Nanobody design against a Replication protein A C-terminal domain-containing protein

A helical lysine stood out in the target site: in the starting model, it met both a glutamate and a tyrosine from the nanobody's CDR2. The target was a Replication protein A C-terminal domain-containing protein from a Deltaproteobacteria bacterium, possibly just one domain of it. All structures and binding effects here were computed predictions, not measurements.

Target sequence: MKPAEKPARKRVISRKTAGSTGSETVLGIIKKHKKGIDVSQLKAKTGFNDKKIRNIVHRASKQGKIKRIGRGLYVMA

Starting nanobody: QVQLVESGGALVQPGGSLRLSCAASGFTISSYTTRWYRQAPGKEREWVAGMYSEYNLISYEDSVKGRFTISRDDARNTVYLQMNSLKPEDTAVYYCNVLKSSDYWGQGTQVTVSS

Folding the sequences together gives this model.
Amino acid sequence: MKPAEKPARKRVISRKTAGSTGSETVLGIIKKHKKGIDVSQLKAKTGFNDKKIRNIVHRASKQGKIKRIGRGLYVMA
Amino acid sequence: QVQLVESGGALVQPGGSLRLSCAASGFTISSYTTRWYRQAPGKEREWVAGMYSEYNLISYEDSVKGRFTISRDDARNTVYLQMNSLKPEDTAVYYCNVLKSSDYWGQGTQVTVSS
Repeated sequence: MKPAEKPARKRVISRKTAGSTGSETVLGIIKKHKKGIDVSQLKAKTGFNDKKIRNIVHRASKQGKIKRIGRGLYVMA
Repeated sequence: QVQLVESGGALVQPGGSLRLSCAASGFTISSYTTRWYRQAPGKEREWVAGMYSEYNLISYEDSVKGRFTISRDDARNTVYLQMNSLKPEDTAVYYCNVLKSSDYWGQGTQVTVSS
């Protein structure tokens, strides 16, 4: 017998490919912060460790995807 | 009082599947970023997957992408981690985490992948 409501409340079943990499997640967050966001805030929001965040922002900067502006903030390039 | 309770950890064979649950009480889990971490013996706790509600993003550590799926059941106030194609290196205690005013952690559930 099927419950009257769907067993996971029509729950969002993640698509097998819906997930982003850590790099894509950081870039997605930076994109939402048009005035800039620093490493400390990125750490807090992602839950990634310091090394992971710094490696991601370094690589994205070298690739021209983001820019560092004053006060250690990053924005989309 | 905010509480997170993980369950579903078990002993499974390599190639097997397991679904972990993180039941939340005291708050509405869909309003917050939720994450799964794991800690193997002798290693630091590492991030595995996250559902970043503020940004509408779902993300996975490279080593689990394509094998693990994070999802949420709002009616049950529960977040899940579906783990497929399990490997011995996935053996760890798995922790649920919610970011509210501060980080809240569950007590963890043991997953063991072994012959």

Numbering ran sequentially along each chain, without an antibody scheme. The binder's CDR2 and nearby framework lay against a target loop around Ser20 and helical residues from Thr25 to Lys52, including that lysine, Lys45. Each step mutated the working design, meaning the best one so far.

In step 1, with Y55D, I58L and L99M applied, predicted binding was reduced. Binder Tyr55 had rested against target Ile29, Lys32, His33 and Lys45, hydrogen bonding to the last two. Binder Ile58 had paired backbones with target Ser20, while Leu99 grazed target Ala44. The variant could not be placed reliably, perhaps because a short aspartate could not cover the surface that the ring had.

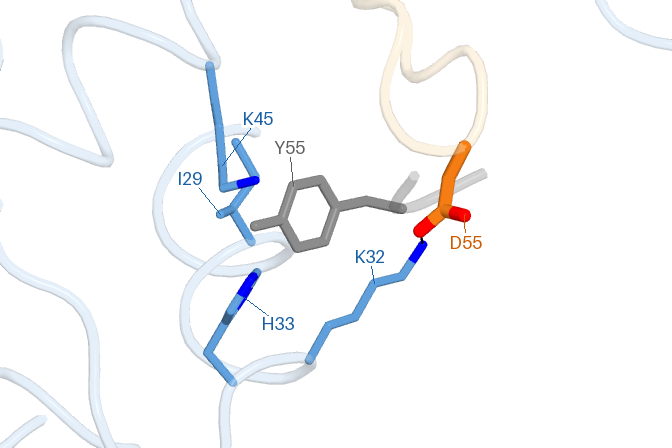
Y55D beside target Ile29, Lys32, His33 and Lys45, with the old side chain gray, the new one orange and target residues blue. Throughout, dashed lines are the polar contacts of just the one model drawn; the text follows the consensus of the predictions, so the two can differ.

For step 2, the computed guess was that Y55N, I58T and S59A weakened binding. No dependable pose emerged. Asparagine kept polarity at binder position 55 but lacked the ring, and alanine removed the hydroxyl with which Ser59 had bonded to target Thr25. Either loss could have mattered.

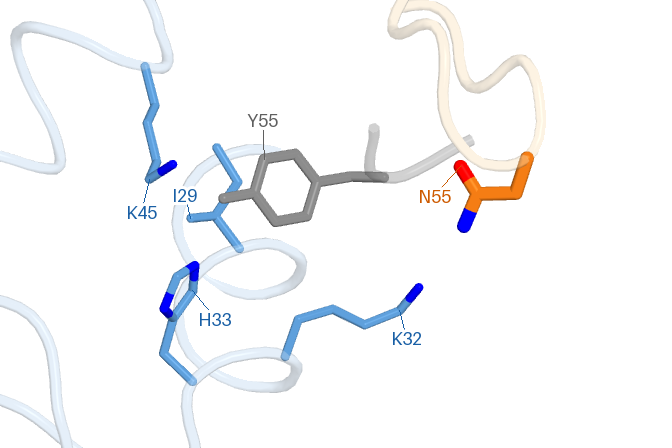
Y55N laid onto the earlier pose, near target Ile29, Lys32, His33 and Lys45.

Step 3 compared I58V, S59N and L99I with the working design, and the computed outcome was negative for binding. The pose became uncertain even with Tyr55 intact. Binder Ser59 had sat against target Ser20 and Thr25, where asparagine may have been too large, though the other two mutations could have contributed.

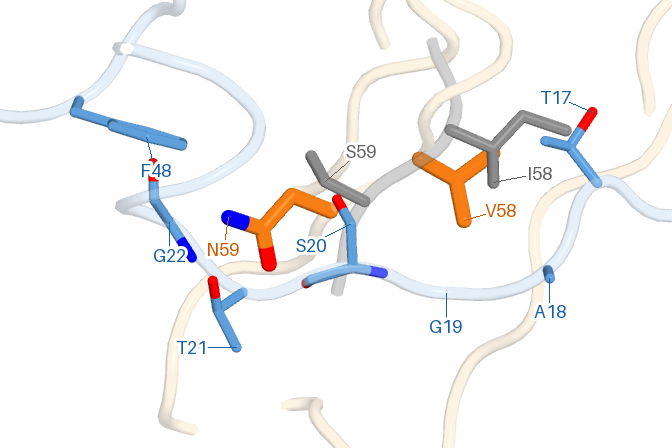
S59N and I58V with target residues Thr17 through Gly22 and Phe48.

The T33I, R35S and Y55R variant of step 4 looked like a worse binder in the model, with no settled placement. In CDR1, Thr33 had only brushed target Lys45, but Arg35 had bonded to the backbone of target Thr46, probably beyond a serine's reach. Arginine at binder position 55 may also have been repelled by target Lys32 and Lys45.

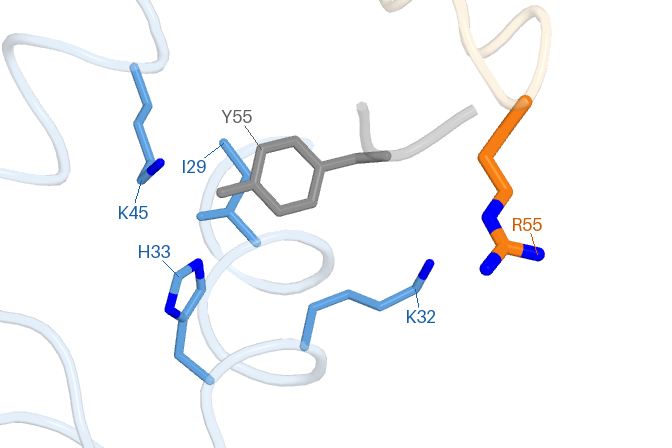
Y55R laid onto the earlier pose, near target Ile29, Lys32, His33 and Lys45.

With T33D and L57I applied in step 5, predicted binding was greatly enhanced, and both entered the working design. Binder Asp33 still only brushed target Lys45, although its negative charge may have suited that neighbor. Binder Ile57 kept leucine's contact with target Thr25 but, in this model, not with Gly28. Elsewhere, binder Trp47 gained contact with target Gly22, Ser59 gained a hydrogen bond to the target's Ser20 backbone, and Arg35 lost its bond to Thr46. This suggested a subtle reseating that could not be credited to either mutation alone.

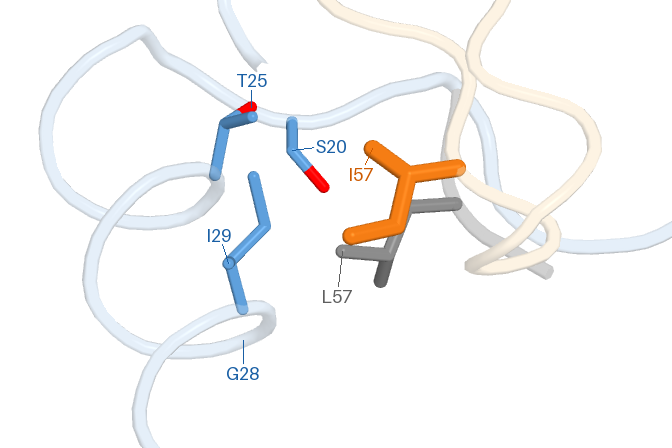
L57I with target Ser20, Thr25, Gly28 and Ile29.

The prediction for step 6 was that D33N, E54D and I58L weakened binding sharply. No reliable complex formed in the model. Binder Glu54 had made a salt bridge with target Lys45, so shortening it while neutralizing Asp33 plausibly reduced attraction to that lysine. Leucine may also have disturbed the backbone pairing at binder position 58.

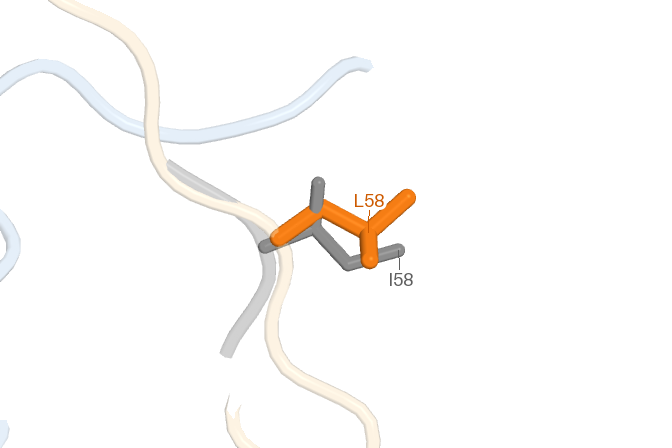
I58L laid onto the earlier pose, with no target residue close enough to draw.

Step 7 set E54G and S59M against the working design, with a strongly negative computed outcome and an unresolved pose. Glycine removed the acid that had paired with target Lys45. Methionine put a long nonpolar chain where binder Ser59 had bonded to target Thr25 and the backbone of Ser20 and Thr21, probably a poor fit for that polar niche.

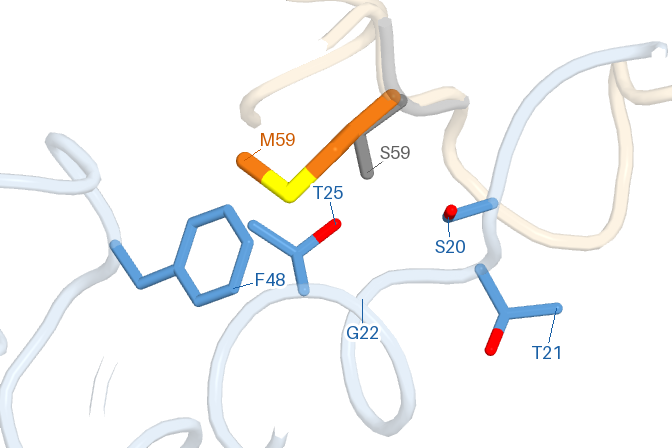
S59M laid onto the earlier pose, near target Ser20, Thr21, Gly22 and Thr25.

The L99Y, K100R and S102T variant of step 8 looked like a better binder in the model, and all three CDR3 mutations were kept. Tyr99 lay against target Ala44, which leucine had hardly reached, while binder positions 100 and 102 had no steady contact before or after. Binder Arg35 gained hydrogen bonds to the backbone of target Ala44 and Lys45, and Trp47 lost its contact with target Gly22. The larger ring was the likeliest cause, but it was not tested alone.

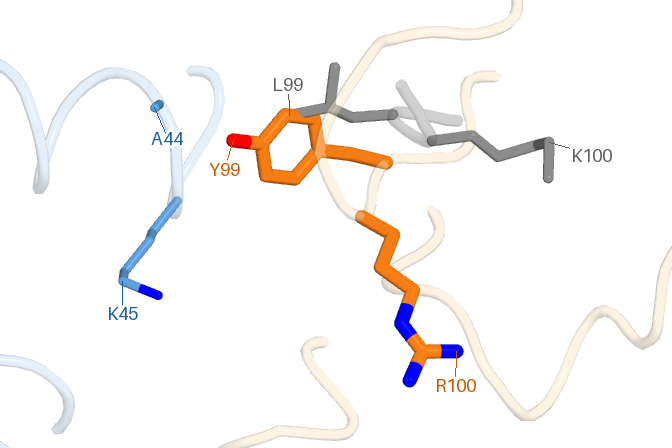
L99Y and K100R with target Ala44 and Lys45.

With T34L and S101D applied in step 9, predicted binding was roughly maintained, and the working design stayed as it was. Neither position, in CDR1 and CDR3 respectively, touched the target consistently before or after. Binder Lys65 lost a contact with target Ala18 at no evident cost.

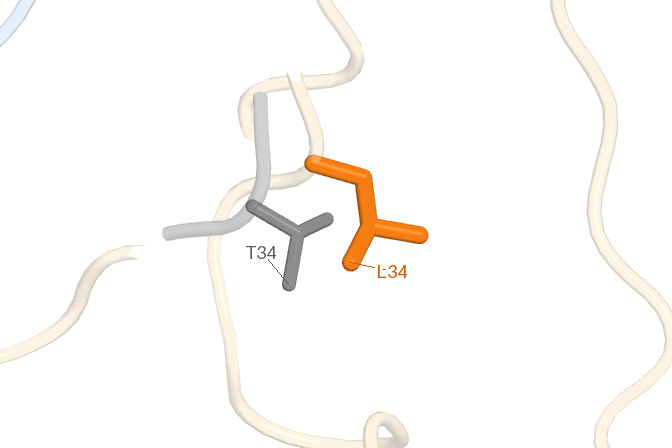
T34L, with no target residue close enough to draw.

In step 10, R35H, S59Y and Y99Q were predicted to weaken binding greatly, leaving no trustworthy pose. Histidine probably could not reach the target backbone as Arg35 had, and glutamine gave up the ring that covered target Ala44. A tyrosine at binder position 59 may have crowded the target loop.

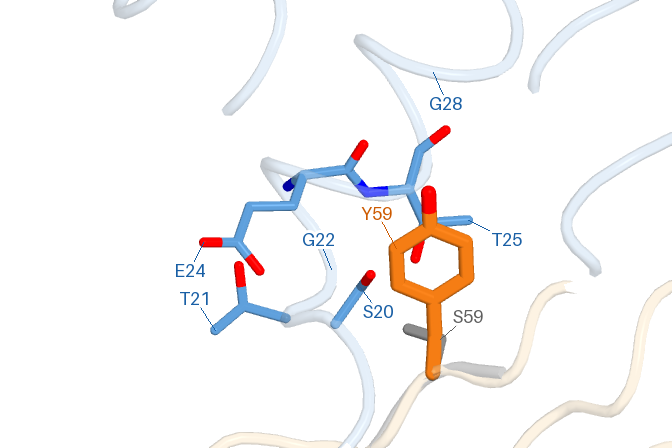
S59Y laid onto the earlier pose, near target Ser20, Thr21, Glu24 and Thr25.

Step 11 tested I57N, I58N and S59N, and the computed outcome was strongly negative for binding. This CDR2 stretch had touched target Thr25 and Gly28 through Ile57 and held the target loop through Ile58 and Ser59. The variant found no clear position, possibly because the asparagines removed nonpolar surface and disrupted closely spaced hydrogen bonds.

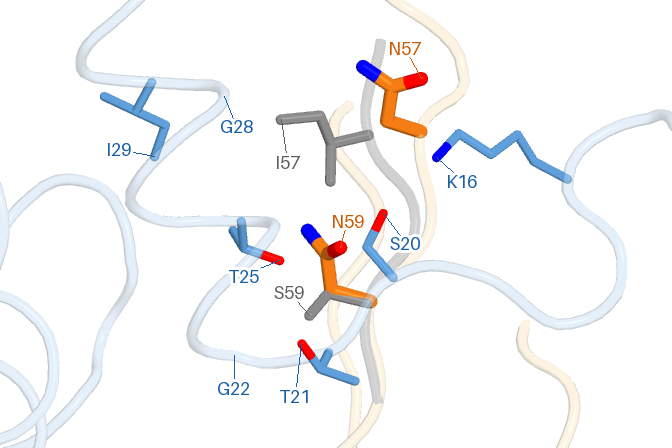
S59N and I57N laid onto the earlier pose, near target Ser20, Thr21, Thr25 and Gly28.

The S59T and Y99A variant of step 12 looked like a far worse binder in the model, and its placement was doubtful. Threonine kept a hydroxyl but added a methyl group, which may not have fitted between target Ser20 and Thr25. Alanine also removed the ring next to target Ala44, so the two effects could not be separated.

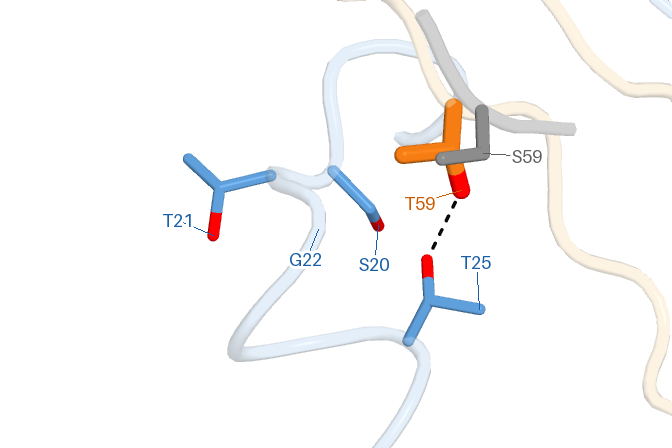
S59T with target Ser20, Thr21, Gly22 and Thr25.

With Y55M, I58R and S59R applied in step 13, predicted binding was greatly reduced, and no convincing pose remained. Methionine could not reproduce the hydrogen bonds from binder Tyr55 to target His33 and Lys45. The arginines brought bulk to the loop contact and positive charge toward a lysine-rich target, both plausibly unfavorable.

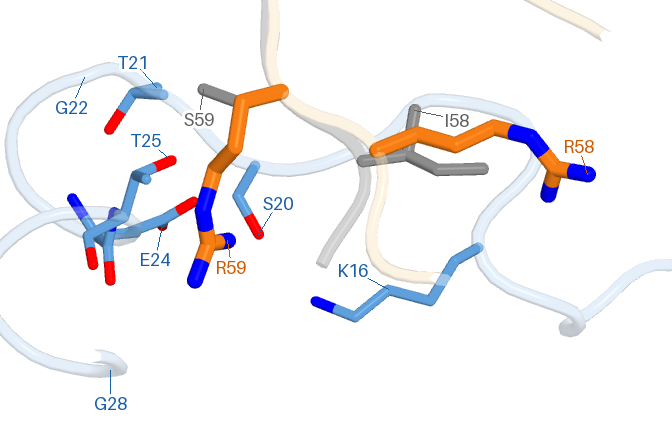
S59R and I58R laid onto the earlier pose, near target Lys16, Ser20, Glu24 and Thr25.

For step 14, the computed guess was that Y52N, Y55F and I57T weakened binding severely. Binder Tyr52 had lain against target Thr25 and Thr46 and bonded to the latter's backbone. Asparagine lacked that reach, Phe55 lacked tyrosine's hydroxyl, and Thr57 offered less nonpolar surface to the target helix. Without a reliable pose, the blame could not be divided.

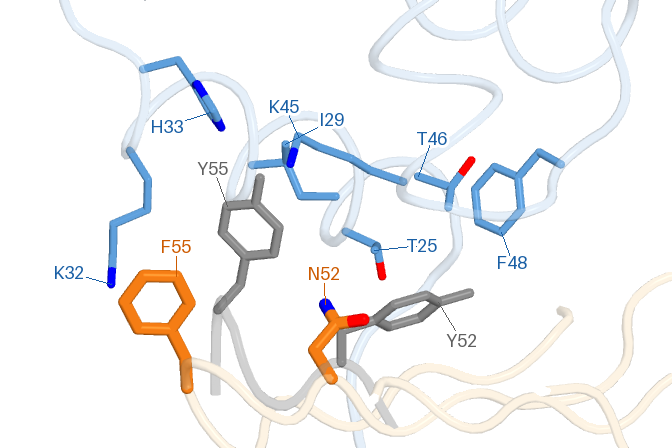
Y55F and Y52N laid onto the earlier pose, near target Thr25, His33, Lys45 and Thr46.

Step 15 compared R35K, Y52L and S59R with the working design, giving a strongly negative computed outcome and no secure placement. Lysine kept the charge of binder Arg35 but not the forked group suited to bridging the backbone of target Ala44 and Lys45. Leucine could not supply the hydrogen bond to target Thr46, and arginine again seemed too large for binder position 59.

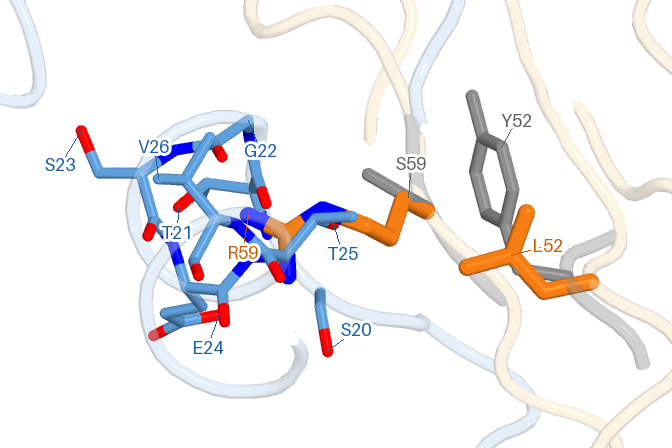
S59R and Y52L laid onto the earlier pose, near target residues Ser20 through Val26.

The T34L, N56G and S101D variant of step 16 looked like a better binder in the model and became the working design. None of these positions held a steady target contact before or after, so contacts did not explain the gain. Because T34L and S101D together had been neutral in step 9, N56G appeared to make the difference, at least alongside them. Glycine tolerates unusual backbone angles and may have eased the CDR2 turn between Tyr55 and Ile57.

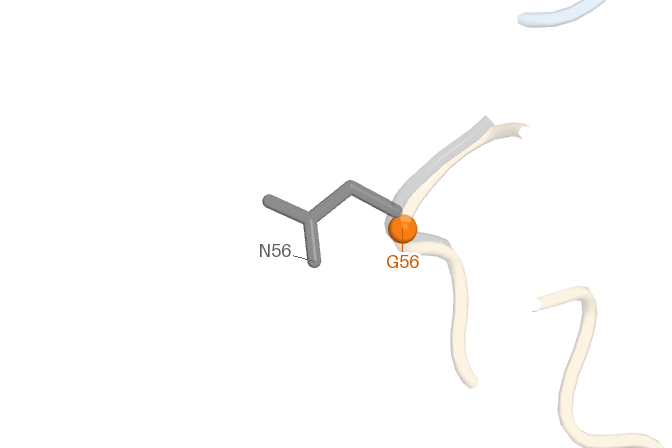
N56G, with no target residue close enough to draw.

The best design overall carried T33D, T34L, N56G, L57I, L99Y, K100R, S101D and S102T. It was predicted to bind far better than the start, with moderate confidence in the modelled interface.

Final nanobody: QVQLVESGGALVQPGGSLRLSCAASGFTISSYDLRWYRQAPGKEREWVAGMYSEYGIISYEDSVKGRFTISRDDARNTVYLQMNSLKPEDTAVYYCNVYRDTDYWGQGTQVTVSS

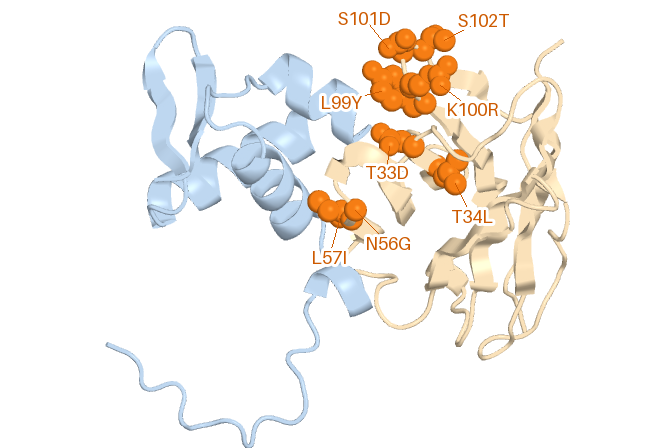
The whole final complex, with the target pale blue, the binder pale orange and side chains that differ from the start as orange spheres.

The predictions favored a binder whose CDR2 carried most of the interface. Tyr52 and Tyr55 supplied rings and hydrogen bonds to the target helices, Glu54 supplied a long acid for target Lys45, and Ile57 gave nonpolar cover to target Thr25 and Gly28. At the target's Ser20 loop, the preferred arrangement was a small hydroxyl side chain, Ser59, flanked by backbone pairing from Ile58 and Tyr60. Binder Arg35 and an aromatic Tyr99 held the region around target Ala44. In the framework, Tyr37 met target Gly47, Trp47 met Phe48 and Lys52, Glu61 paired with Lys52, and Lys65 reached Gly19 and Thr21, though none of these was varied.

The predictions also favored designs with aspartate at binder position 33 and glycine at 56. They disfavored every variant that replaced Arg35, Tyr52, Glu54, Tyr55, Ile58 or Ser59, although those replacements always came with other mutations. The changes to avoid appeared to be added bulk at position 59, loss of the contacting tyrosines, and less negative or more positive charge near the target's lysines.